How can a small helical protein hold on to a surface where oily side chains lie among acids and bases? Covering the oily patches is usually rewarding, but any charge buried along with them needs a partner to replace the water it loses. That is the problem posed by this site, a stretch of strands and loops on a DUF3168 domain-containing protein from Aurantimonadaceae.

The target sequence, which may be one domain of the protein: MIAEPSLALQKAIRRALVTSADVTNLVPARSIIDGMRRPDDFPSIIIGDGQTVNEGLNFSRSMIRVHLDLHTWTKGEALADTKQIVGAVTAALDEEPAVEGVELVDFLLSGTRYLRDPSGEFGHAVVSVEALVEVRT

The starting design, a 66-residue minibinder that meets it with two helices: WDLDVDLDALTEAERQERYNGFMERYKNAKRSGASREEIREARDAFHEFERRLNAFKARKAREAAQ

This is the structural model for those sequences.
Amino acid sequence: MIAEPSLALQKAIRRALVTSADVTNLVPARSIIDGMRRPDDFPSIIIGDGQTVNEGLNFSRSMIRVHLDLHTWTKGEALADTKQIVGAVTAALDEEPAVEGVELVDFLLSGTRYLRDPSGEFGHAVVSVEALVEVRT
Amino acid sequence: WDLDVDLDALTEAERQERYNGFMERYKNAKRSGASREEIREARDAFHEFERRLNAFKARKAREAAQ
């Protein structure tokens, strides 16, 4: 069965995060959700919408590059809690996650940005994920 | 496949074949349960060829715009 790549990756990432004790000790599993809205609960991890791009380097194969951002949110002005969560997320995704329905060729965390909330009430970080997926025919 | 190949000496089809070769080496290392070092070597080779191919395409685009 062929799955939509960004959904398949999103499910695999969420599974990896919710099964990591280091992550769930900091962020309850119920607060690891998909969506683009600011969460009602803190701390939380929001799995952002994915973007798929046909792989321009390989036109003879059905290759898709997937880009996803993971958003960590904490309450409070200090970023120490946010950085602690990013550390746990990074460790949980250090090994390539098991993705169903597509062949995951490459997976990496391409960067992390720490953002200042204008109100001063929240810590916010964005962890960028890149994956290369082959869609089987 | 050899990372030091002259990309200008290859056809587009040959460059694609090299890309697929590096990609399959990486996929097969992971699939076969190769050592962590062997998997990392295959990944690094695939990433290096990707980097070279991107630079090649960028150079060709600049030359076409002149």

Every structure and binding effect here is computed rather than measured. Each variant is made from, and compared with, the best design so far, called the parent. Mutations are always in the binder.

## Positions 24 and 46

Glu24, on helix 1, forms a salt bridge with target Arg61 but lies near the like charge of target Glu134. Phe46, on helix 2, rests against target Leu132. Does binding rise after Glu24Leu + Phe46His?

Prediction: No, it falls. The variant has no reliable placement on the target. Removing a charge pair and making an oily contact polar could each be costly, and their effects cannot be separated.

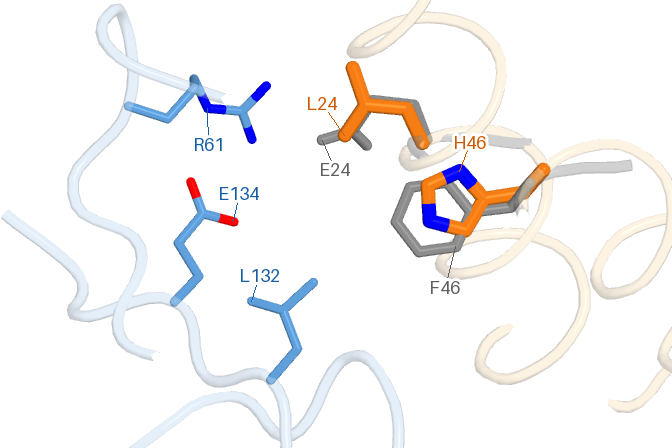
Glu24Leu + Phe46His, laid onto the parent's pose near target Arg61, Leu132 and Glu134, with old side chains gray, new ones orange and target residues blue. Dashes in these pictures mark polar contacts in a single prediction; only those that persist from model to model count as bonds in the text.

## Position 50

Glu50, on helix 2, pairs with target Arg65 and touches target Leu57, with the target's acidic Glu55 and Asp106 close by. Is Glu50Gln at least as good as the parent?

Prediction: No, it falls short, and its binding geometry is uncertain. Glutamine keeps the size and drops the charge, which suggests that the attraction to Arg65 outweighs repulsion from the nearby acids.

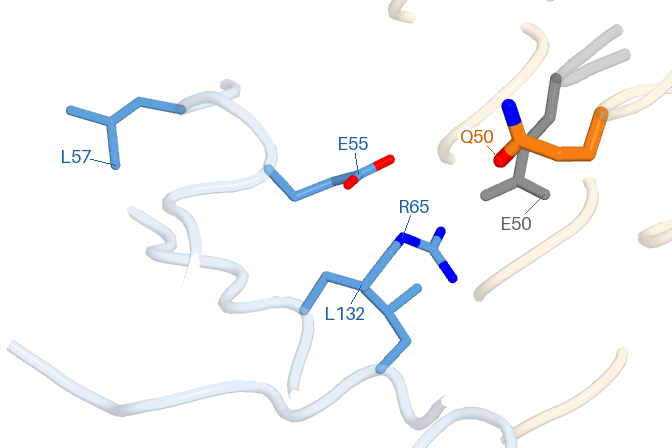
Glu50Gln beside target Glu55, Leu57, Arg65 and Leu132.

## Positions 20 and 30

On helix 1, Asn20 hydrogen-bonds to target Asn58 and Ser60, while Lys30 pairs with target Glu96 and bonds to the backbone of target Val105. Would Asn20His + Lys30Met bind less well than the parent?

Prediction: Yes, far less well, with no trustworthy pose. Methionine cannot replace lysine's charged, hydrogen-bonding tip, although the histidine may share the blame.

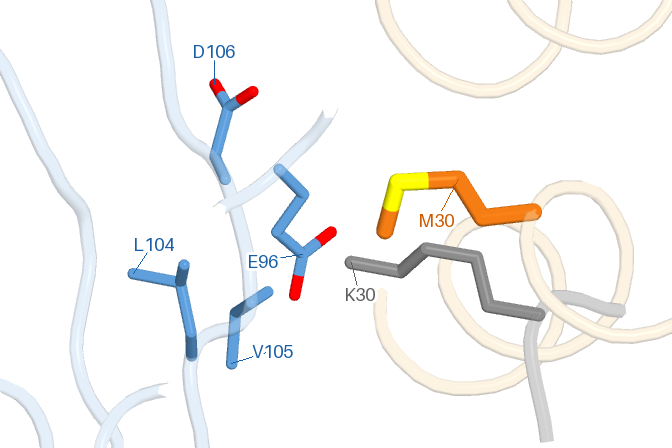
Lys30Met near target Glu96, Val105 and Asp106.

## Position 23

Met23 reaches from helix 1 to lie against target Arg61, Met63 and Val105. Is Met23Ser better, worse or the same for binding?

Prediction: Worse. The model cannot place this variant with confidence. Short, polar serine probably leaves uncovered the oily surface that methionine spans.

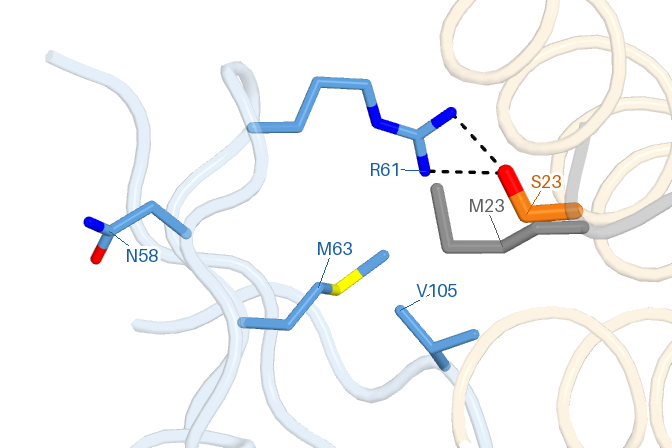
Met23Ser facing target Arg61, Met63 and Val105.

## Position 19

Tyr19, on helix 1, leans on the target loop at Leu57 and Asn58. What is the binding outcome of Tyr19Lys?

Prediction: A reduction, and no dependable structure of the complex emerges. A flexible, charged chain is probably a poor substitute for a broad hydrophobic face beside Leu57.

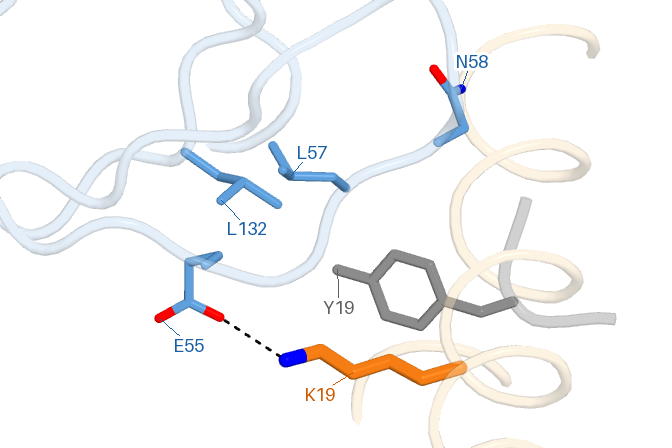
Tyr19Lys near target Leu57 and Asn58.

## Position 30

Lys30 links target Glu96 with the backbone of target Val105. If we make Lys30Arg, do we lose affinity?

Prediction: Yes, computed affinity falls, and the pose is left in doubt. Positive charge alone is evidently not enough. Arginine's wide, flat tip may fit between these partners less well than lysine's compact amine.

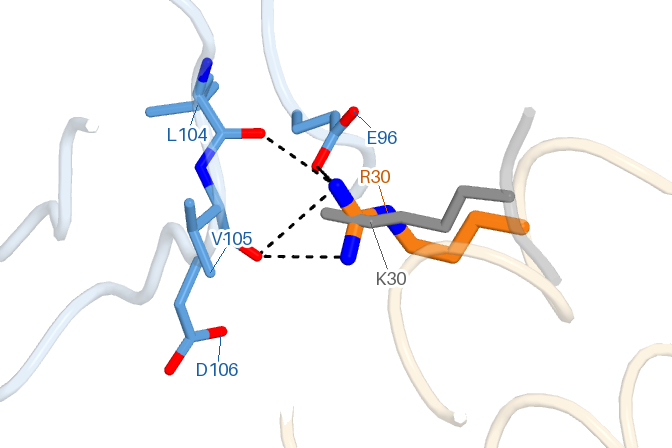
Lys30Arg beside target Glu96 and Val105.

## Position 54

Asn54, on helix 2, touches only target Leu57. Does binding rise after Asn54Lys?

Prediction: Yes, it rises. Lysine keeps the Leu57 contact and adds a salt bridge to target Glu55, which apparently outweighs its approach to the positive Arg65 of the target. Asn54Lys is carried forward in the new parent.

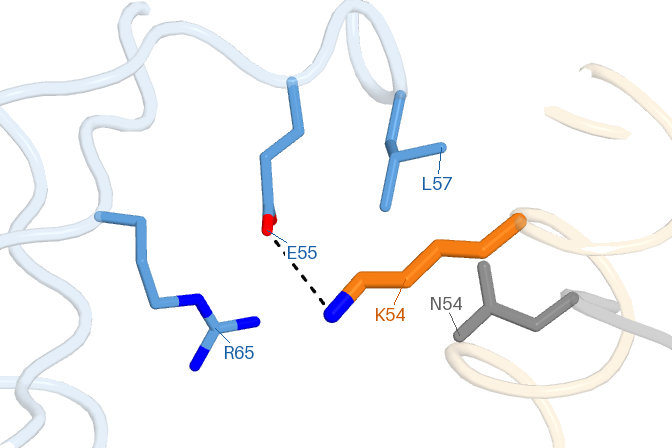
Asn54Lys among target Glu55, Leu57 and Arg65.

## Positions 28, 53 and 54

Asn28, on helix 1, has no lasting target contact. Leu53 and Lys54, on helix 2, both touch target Leu57, and Lys54 pairs with target Glu55. Does Asn28Asp + Leu53Trp + Lys54Asn at least match the parent?

Prediction: No, it falls far short. None of the new residues holds a steady contact, and binder Glu12 and Gln16 lose contacts with the target loop. Giving up the lysine's salt bridge probably hurts, and tryptophan may be too bulky beside Leu57.

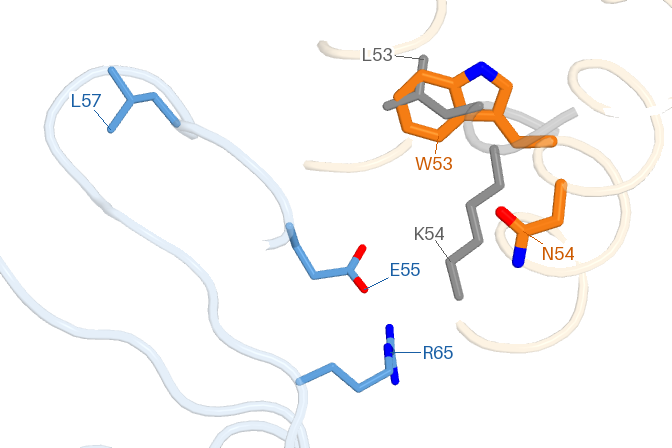
Leu53Trp + Lys54Asn near target Glu55, Leu57 and Arg65.

## Positions 23, 50 and 53

Met23 covers target Arg61, Met63 and Val105, Glu50 pairs with target Arg65, and Leu53 touches target Leu57. Would Met23Gln + Glu50Phe + Leu53Phe bind less well than the parent?

Prediction: Yes, much less well. Gln23 keeps Val105 and bonds to target Glu134 but leaves Arg61 and Met63. Phe50 lies against target Glu55, Leu57 and Leu132, and Phe53 stays on Leu57. The added packing seems not to repay the lost methionine contacts and salt bridge.

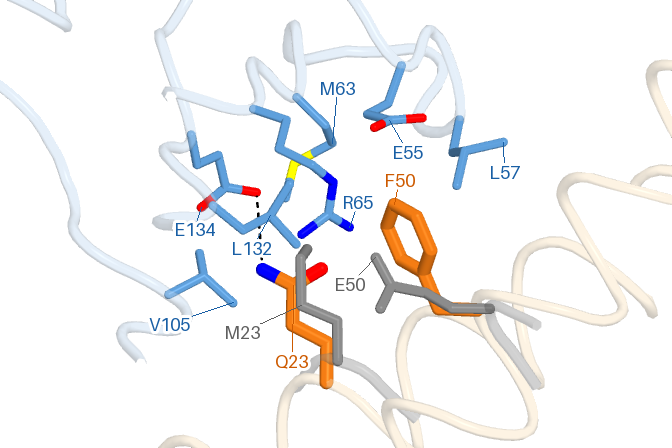
Met23Gln + Glu50Phe with target Leu57, Met63, Arg65, Val105 and Glu134.

## Positions 19 and 20

Tyr19 rests on target Leu57 and Asn58, and Asn20 bonds to target Asn58 and Ser60. Is Tyr19Val + Asn20Leu better, worse or the same?

Prediction: Much worse, with no credible docking arrangement. Losing the ring and the hydrogen bonds together may leave too little to hold this loop.

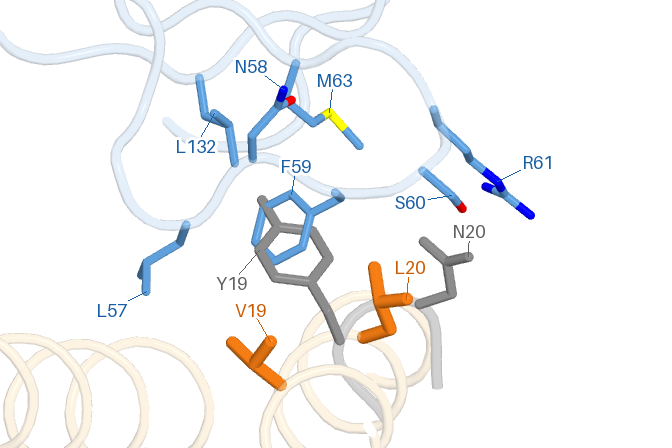
Tyr19Val + Asn20Leu along the target loop from Leu57 to Arg61.

## Positions 19 and 30

Tyr19 meets target Leu57 and Asn58, while Lys30 engages target Glu96 and the backbone of target Val105. What is the binding outcome of Tyr19Leu + Lys30Tyr?

Prediction: A large reduction. The binder shifts, and Leu19 retains only Leu57. Tyr30 bonds to Glu96 and touches Val105 and target Asp106, but the salt bridge and backbone bond are gone. This fits a preference for lysine at 30, though either mutation could be responsible.

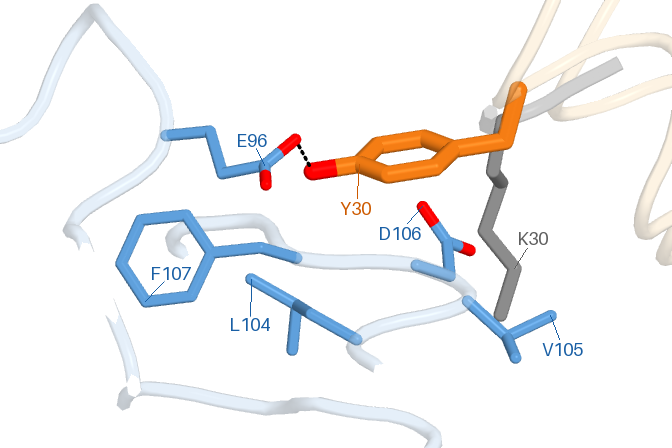
Lys30Tyr near target Glu96, Val105 and Asp106, with the old binder laid onto the new pose.

## Positions 24, 26 and 27

Along helix 1, Glu24 pairs with target Arg61, Tyr26 bonds to target Asp106, and Lys27 pairs with target Glu103 and Glu134. If we make Glu24Pro + Tyr26Phe + Lys27Glu, do we lose affinity?

Prediction: Yes, modelled affinity drops sharply, and the structure is unreliable. Each mutation offers a plausible cause: proline disrupts helices, phenylalanine lacks the bonding hydroxyl, and Glu27 would bring an acid up against acids.

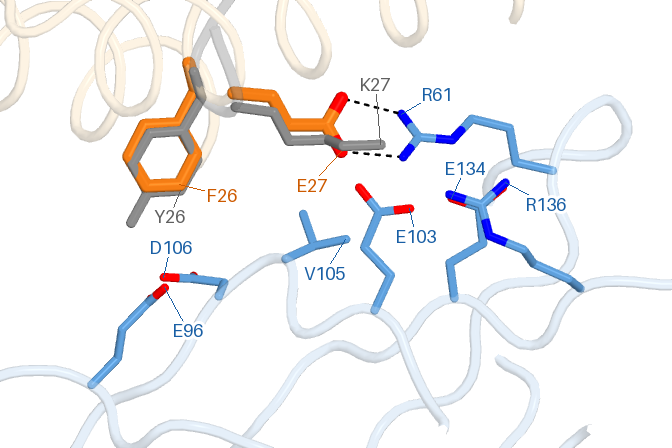
Tyr26Phe + Lys27Glu near target Glu103, Asp106 and Glu134.

## Positions 16, 19 and 24

Gln16, on helix 1, touches target Asn58 and Phe59 and bonds to the latter's backbone. Tyr19 lies on target Leu57 and Asn58, and Glu24 pairs with target Arg61. Does binding rise after Gln16Ala + Tyr19Ile + Glu24Tyr?

Prediction: No, it stays about flat. In a shifted pose, Ala16 only grazes Asn58, Ile19 finds Phe59, and Tyr24 settles on target Ser60 and Met63. New packing may offset the lost polar contacts, so none of the original residues appears indispensable. The parent stays.

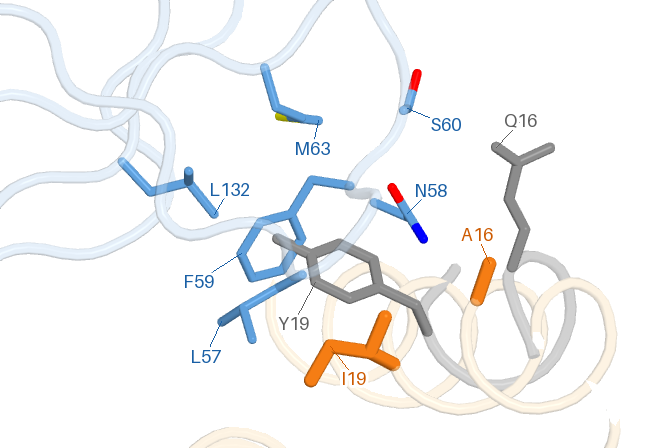
Gln16Ala + Tyr19Ile beside target Leu57, Asn58 and Phe59.

## Positions 26, 47 and 54

Tyr26 and, from helix 2, His47 both bond to target Asp106. Lys54 pairs with target Glu55 and touches target Leu57. Does Tyr26Phe + His47Tyr + Lys54Phe hold its own against the parent?

Prediction: No, it falls far short. Tyr47 keeps a bond to Asp106 and reaches target Leu132, while Phe26 packs against target Val105 and Asp106, and Phe54 against Leu57. Losing the hydroxyl at 26 and the charge at 54 may explain the drop, even though binder Arg43 now pairs with Asp106.

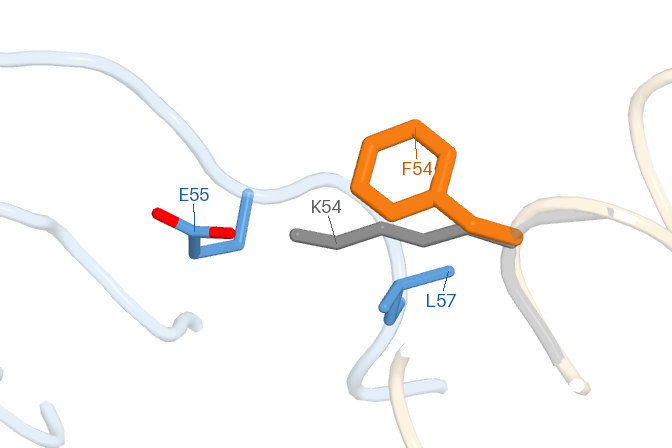
Lys54Phe near target Glu55 and Leu57, with the old binder laid onto the new pose.

## Positions 16 and 20

Gln16 contacts target Asn58 and Phe59, and Asn20 bonds to target Asn58 and Ser60. Would Gln16Glu + Asn20Phe bind less well than the parent?

Prediction: No, about as well. Glu16 bonds to the side chain and backbone of Ser60, and Phe20 spreads over target Phe59, Arg61 and Met63. These gains seem to balance the lost bonds and the loss of binder Met23's contact with Arg61. The parent is unchanged.

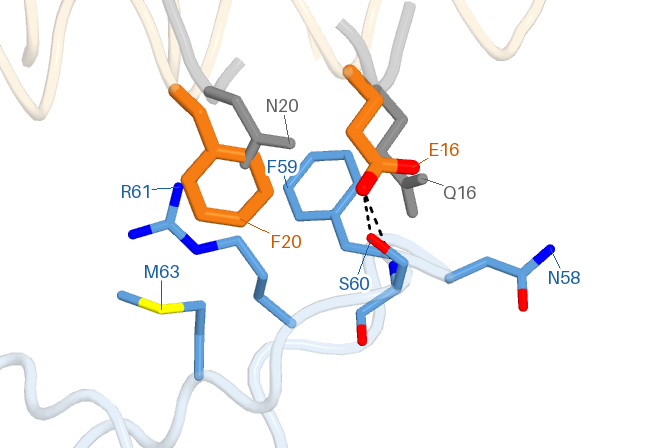
Gln16Glu + Asn20Phe with target Phe59, Ser60, Arg61 and Met63.

## Positions 31 and 50

Arg31, on helix 1, pairs with target Glu103, and Glu50 with target Arg65. Is Arg31Tyr + Glu50Met better, worse or the same?

Prediction: Worse. Tyr31 merely brushes target Glu96, Glu103 and Leu104, Met50 rests on target Leu57, and binder Lys54 loses its pairing with target Glu55. Modest packing appears to be a poor exchange for these salt bridges.

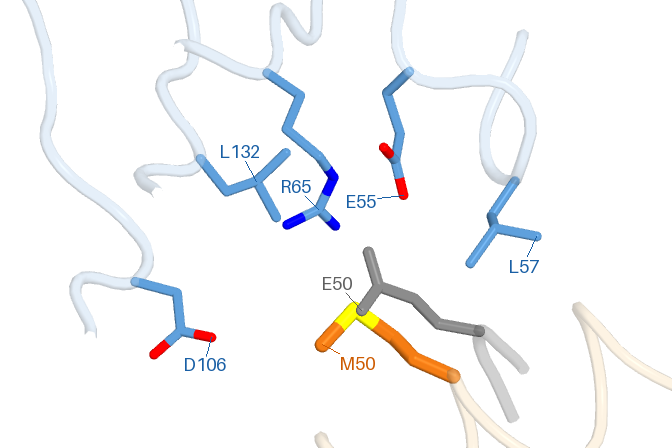
Glu50Met near target Glu55, Leu57 and Arg65.

## Position 23 again

Met23 lies across target Arg61, Met63 and Val105. What is the binding outcome of Met23Asp?

Prediction: A large reduction, with no convincing pose. Despite the nearby arginine, a short acid probably suits this oily patch badly, since it both covers less and is costly to bury.

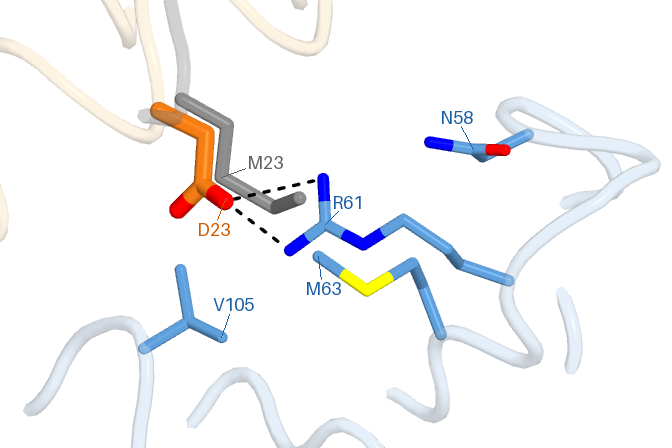
Met23Asp facing target Arg61, Met63 and Val105.

## Positions 1, 16 and 29

Neither Trp1, in the binder's opening loop, nor Ala29, on helix 1, steadily touches the target. Gln16 contacts target Asn58 and Phe59, bonding to the latter's backbone. If we make Trp1Asp + Gln16Glu + Ala29Leu, do we lose affinity?

Prediction: No, computed affinity rises. Glu16 keeps those contacts and adds bonds to the side chain and backbone of target Ser60, which binder Asn20 releases. A carboxylate accepts such bonds well, but Asp1 and Leu29, though still out of contact, could contribute indirectly. All three mutations pass into the new parent.

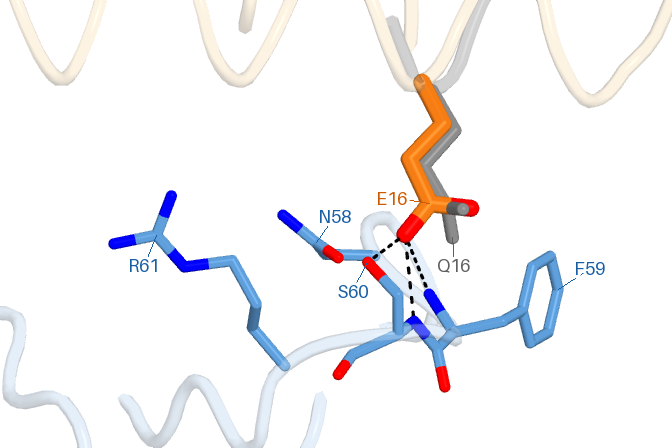
Gln16Glu beside target Asn58, Phe59 and Ser60.

## Positions 20 and 47

Asn20 now bonds only to target Asn58, and His47 bonds to target Asp106. Does binding rise after Asn20Phe + His47Val?

Prediction: Yes, it rises. Phe20 covers target Phe59, Arg61 and Met63. Val47 makes no steady contact, but binder Arg43 moves against Asp106, Phe46 reaches target Val105, and Tyr19 gains Phe59. Broader packing may explain the gain, yet Glu16 and Phe20 together were neutral earlier, so the ring cannot take sole credit. Both mutations are kept.

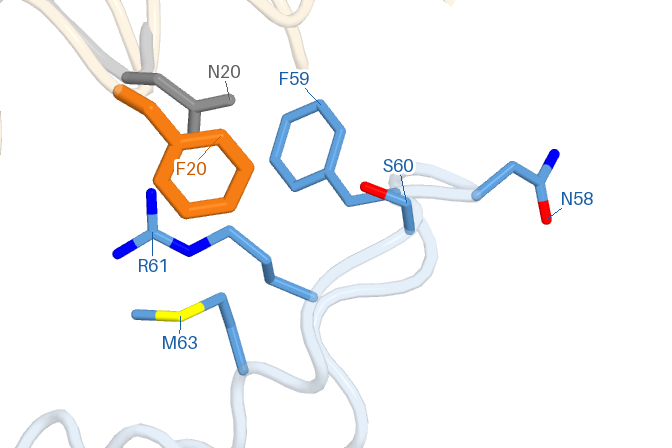
Asn20Phe with target Phe59, Arg61 and Met63.

## What this target wants

The best design overall carries Trp1Asp + Gln16Glu + Asn20Phe + Ala29Leu + His47Val + Asn54Lys. It is predicted to bind far better than the start, with a confidently modelled interface.

Its sequence: DDLDVDLDALTEAEREERYFGFMERYKNLKRSGASREEIREARDAFVEFERRLKAFKARKAREAAQ

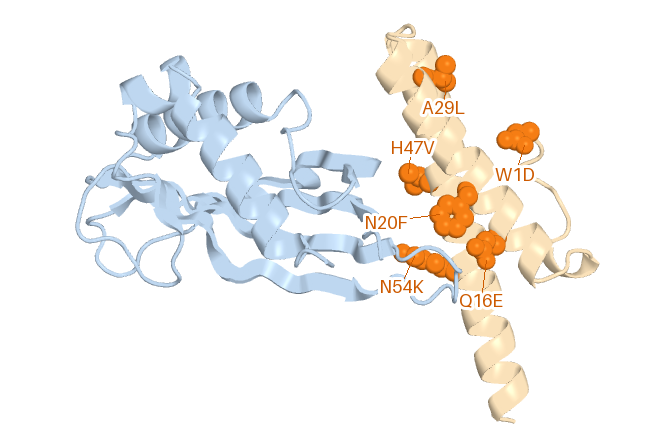
The final complex, with the target pale blue, the binder pale orange and side chains that differ from the start as orange spheres.

The predictions favor a hydrophobic center. Binder Met23 covers target Met63 and Val105, and all its tested replacements, each polar, appear in poorer variants. Around it, binder Tyr19, Phe20 and Leu53 gather on the target's Leu57 and Phe59 loop, and Phe46 covers target Val105 and Leu132.

At the edges they favor matched polar partners. The best-supported are binder Lys30 for target Glu96 and the Val105 backbone, Glu50 for target Arg65, and Lys54 for target Glu55. With less direct evidence, they favor basic residues at binder positions 27 and 31 for target Glu103, Tyr26 and Arg43 for target Asp106, and Glu16 for target Ser60. Binder positions 16, 19, 24 and 47 tolerate change in some combinations.

They disfavor short polar side chains at 23, lysine at 19, arginine at 30, and trading the charges at 30, 50 or 54 for neutral side chains, even ones that make new contacts.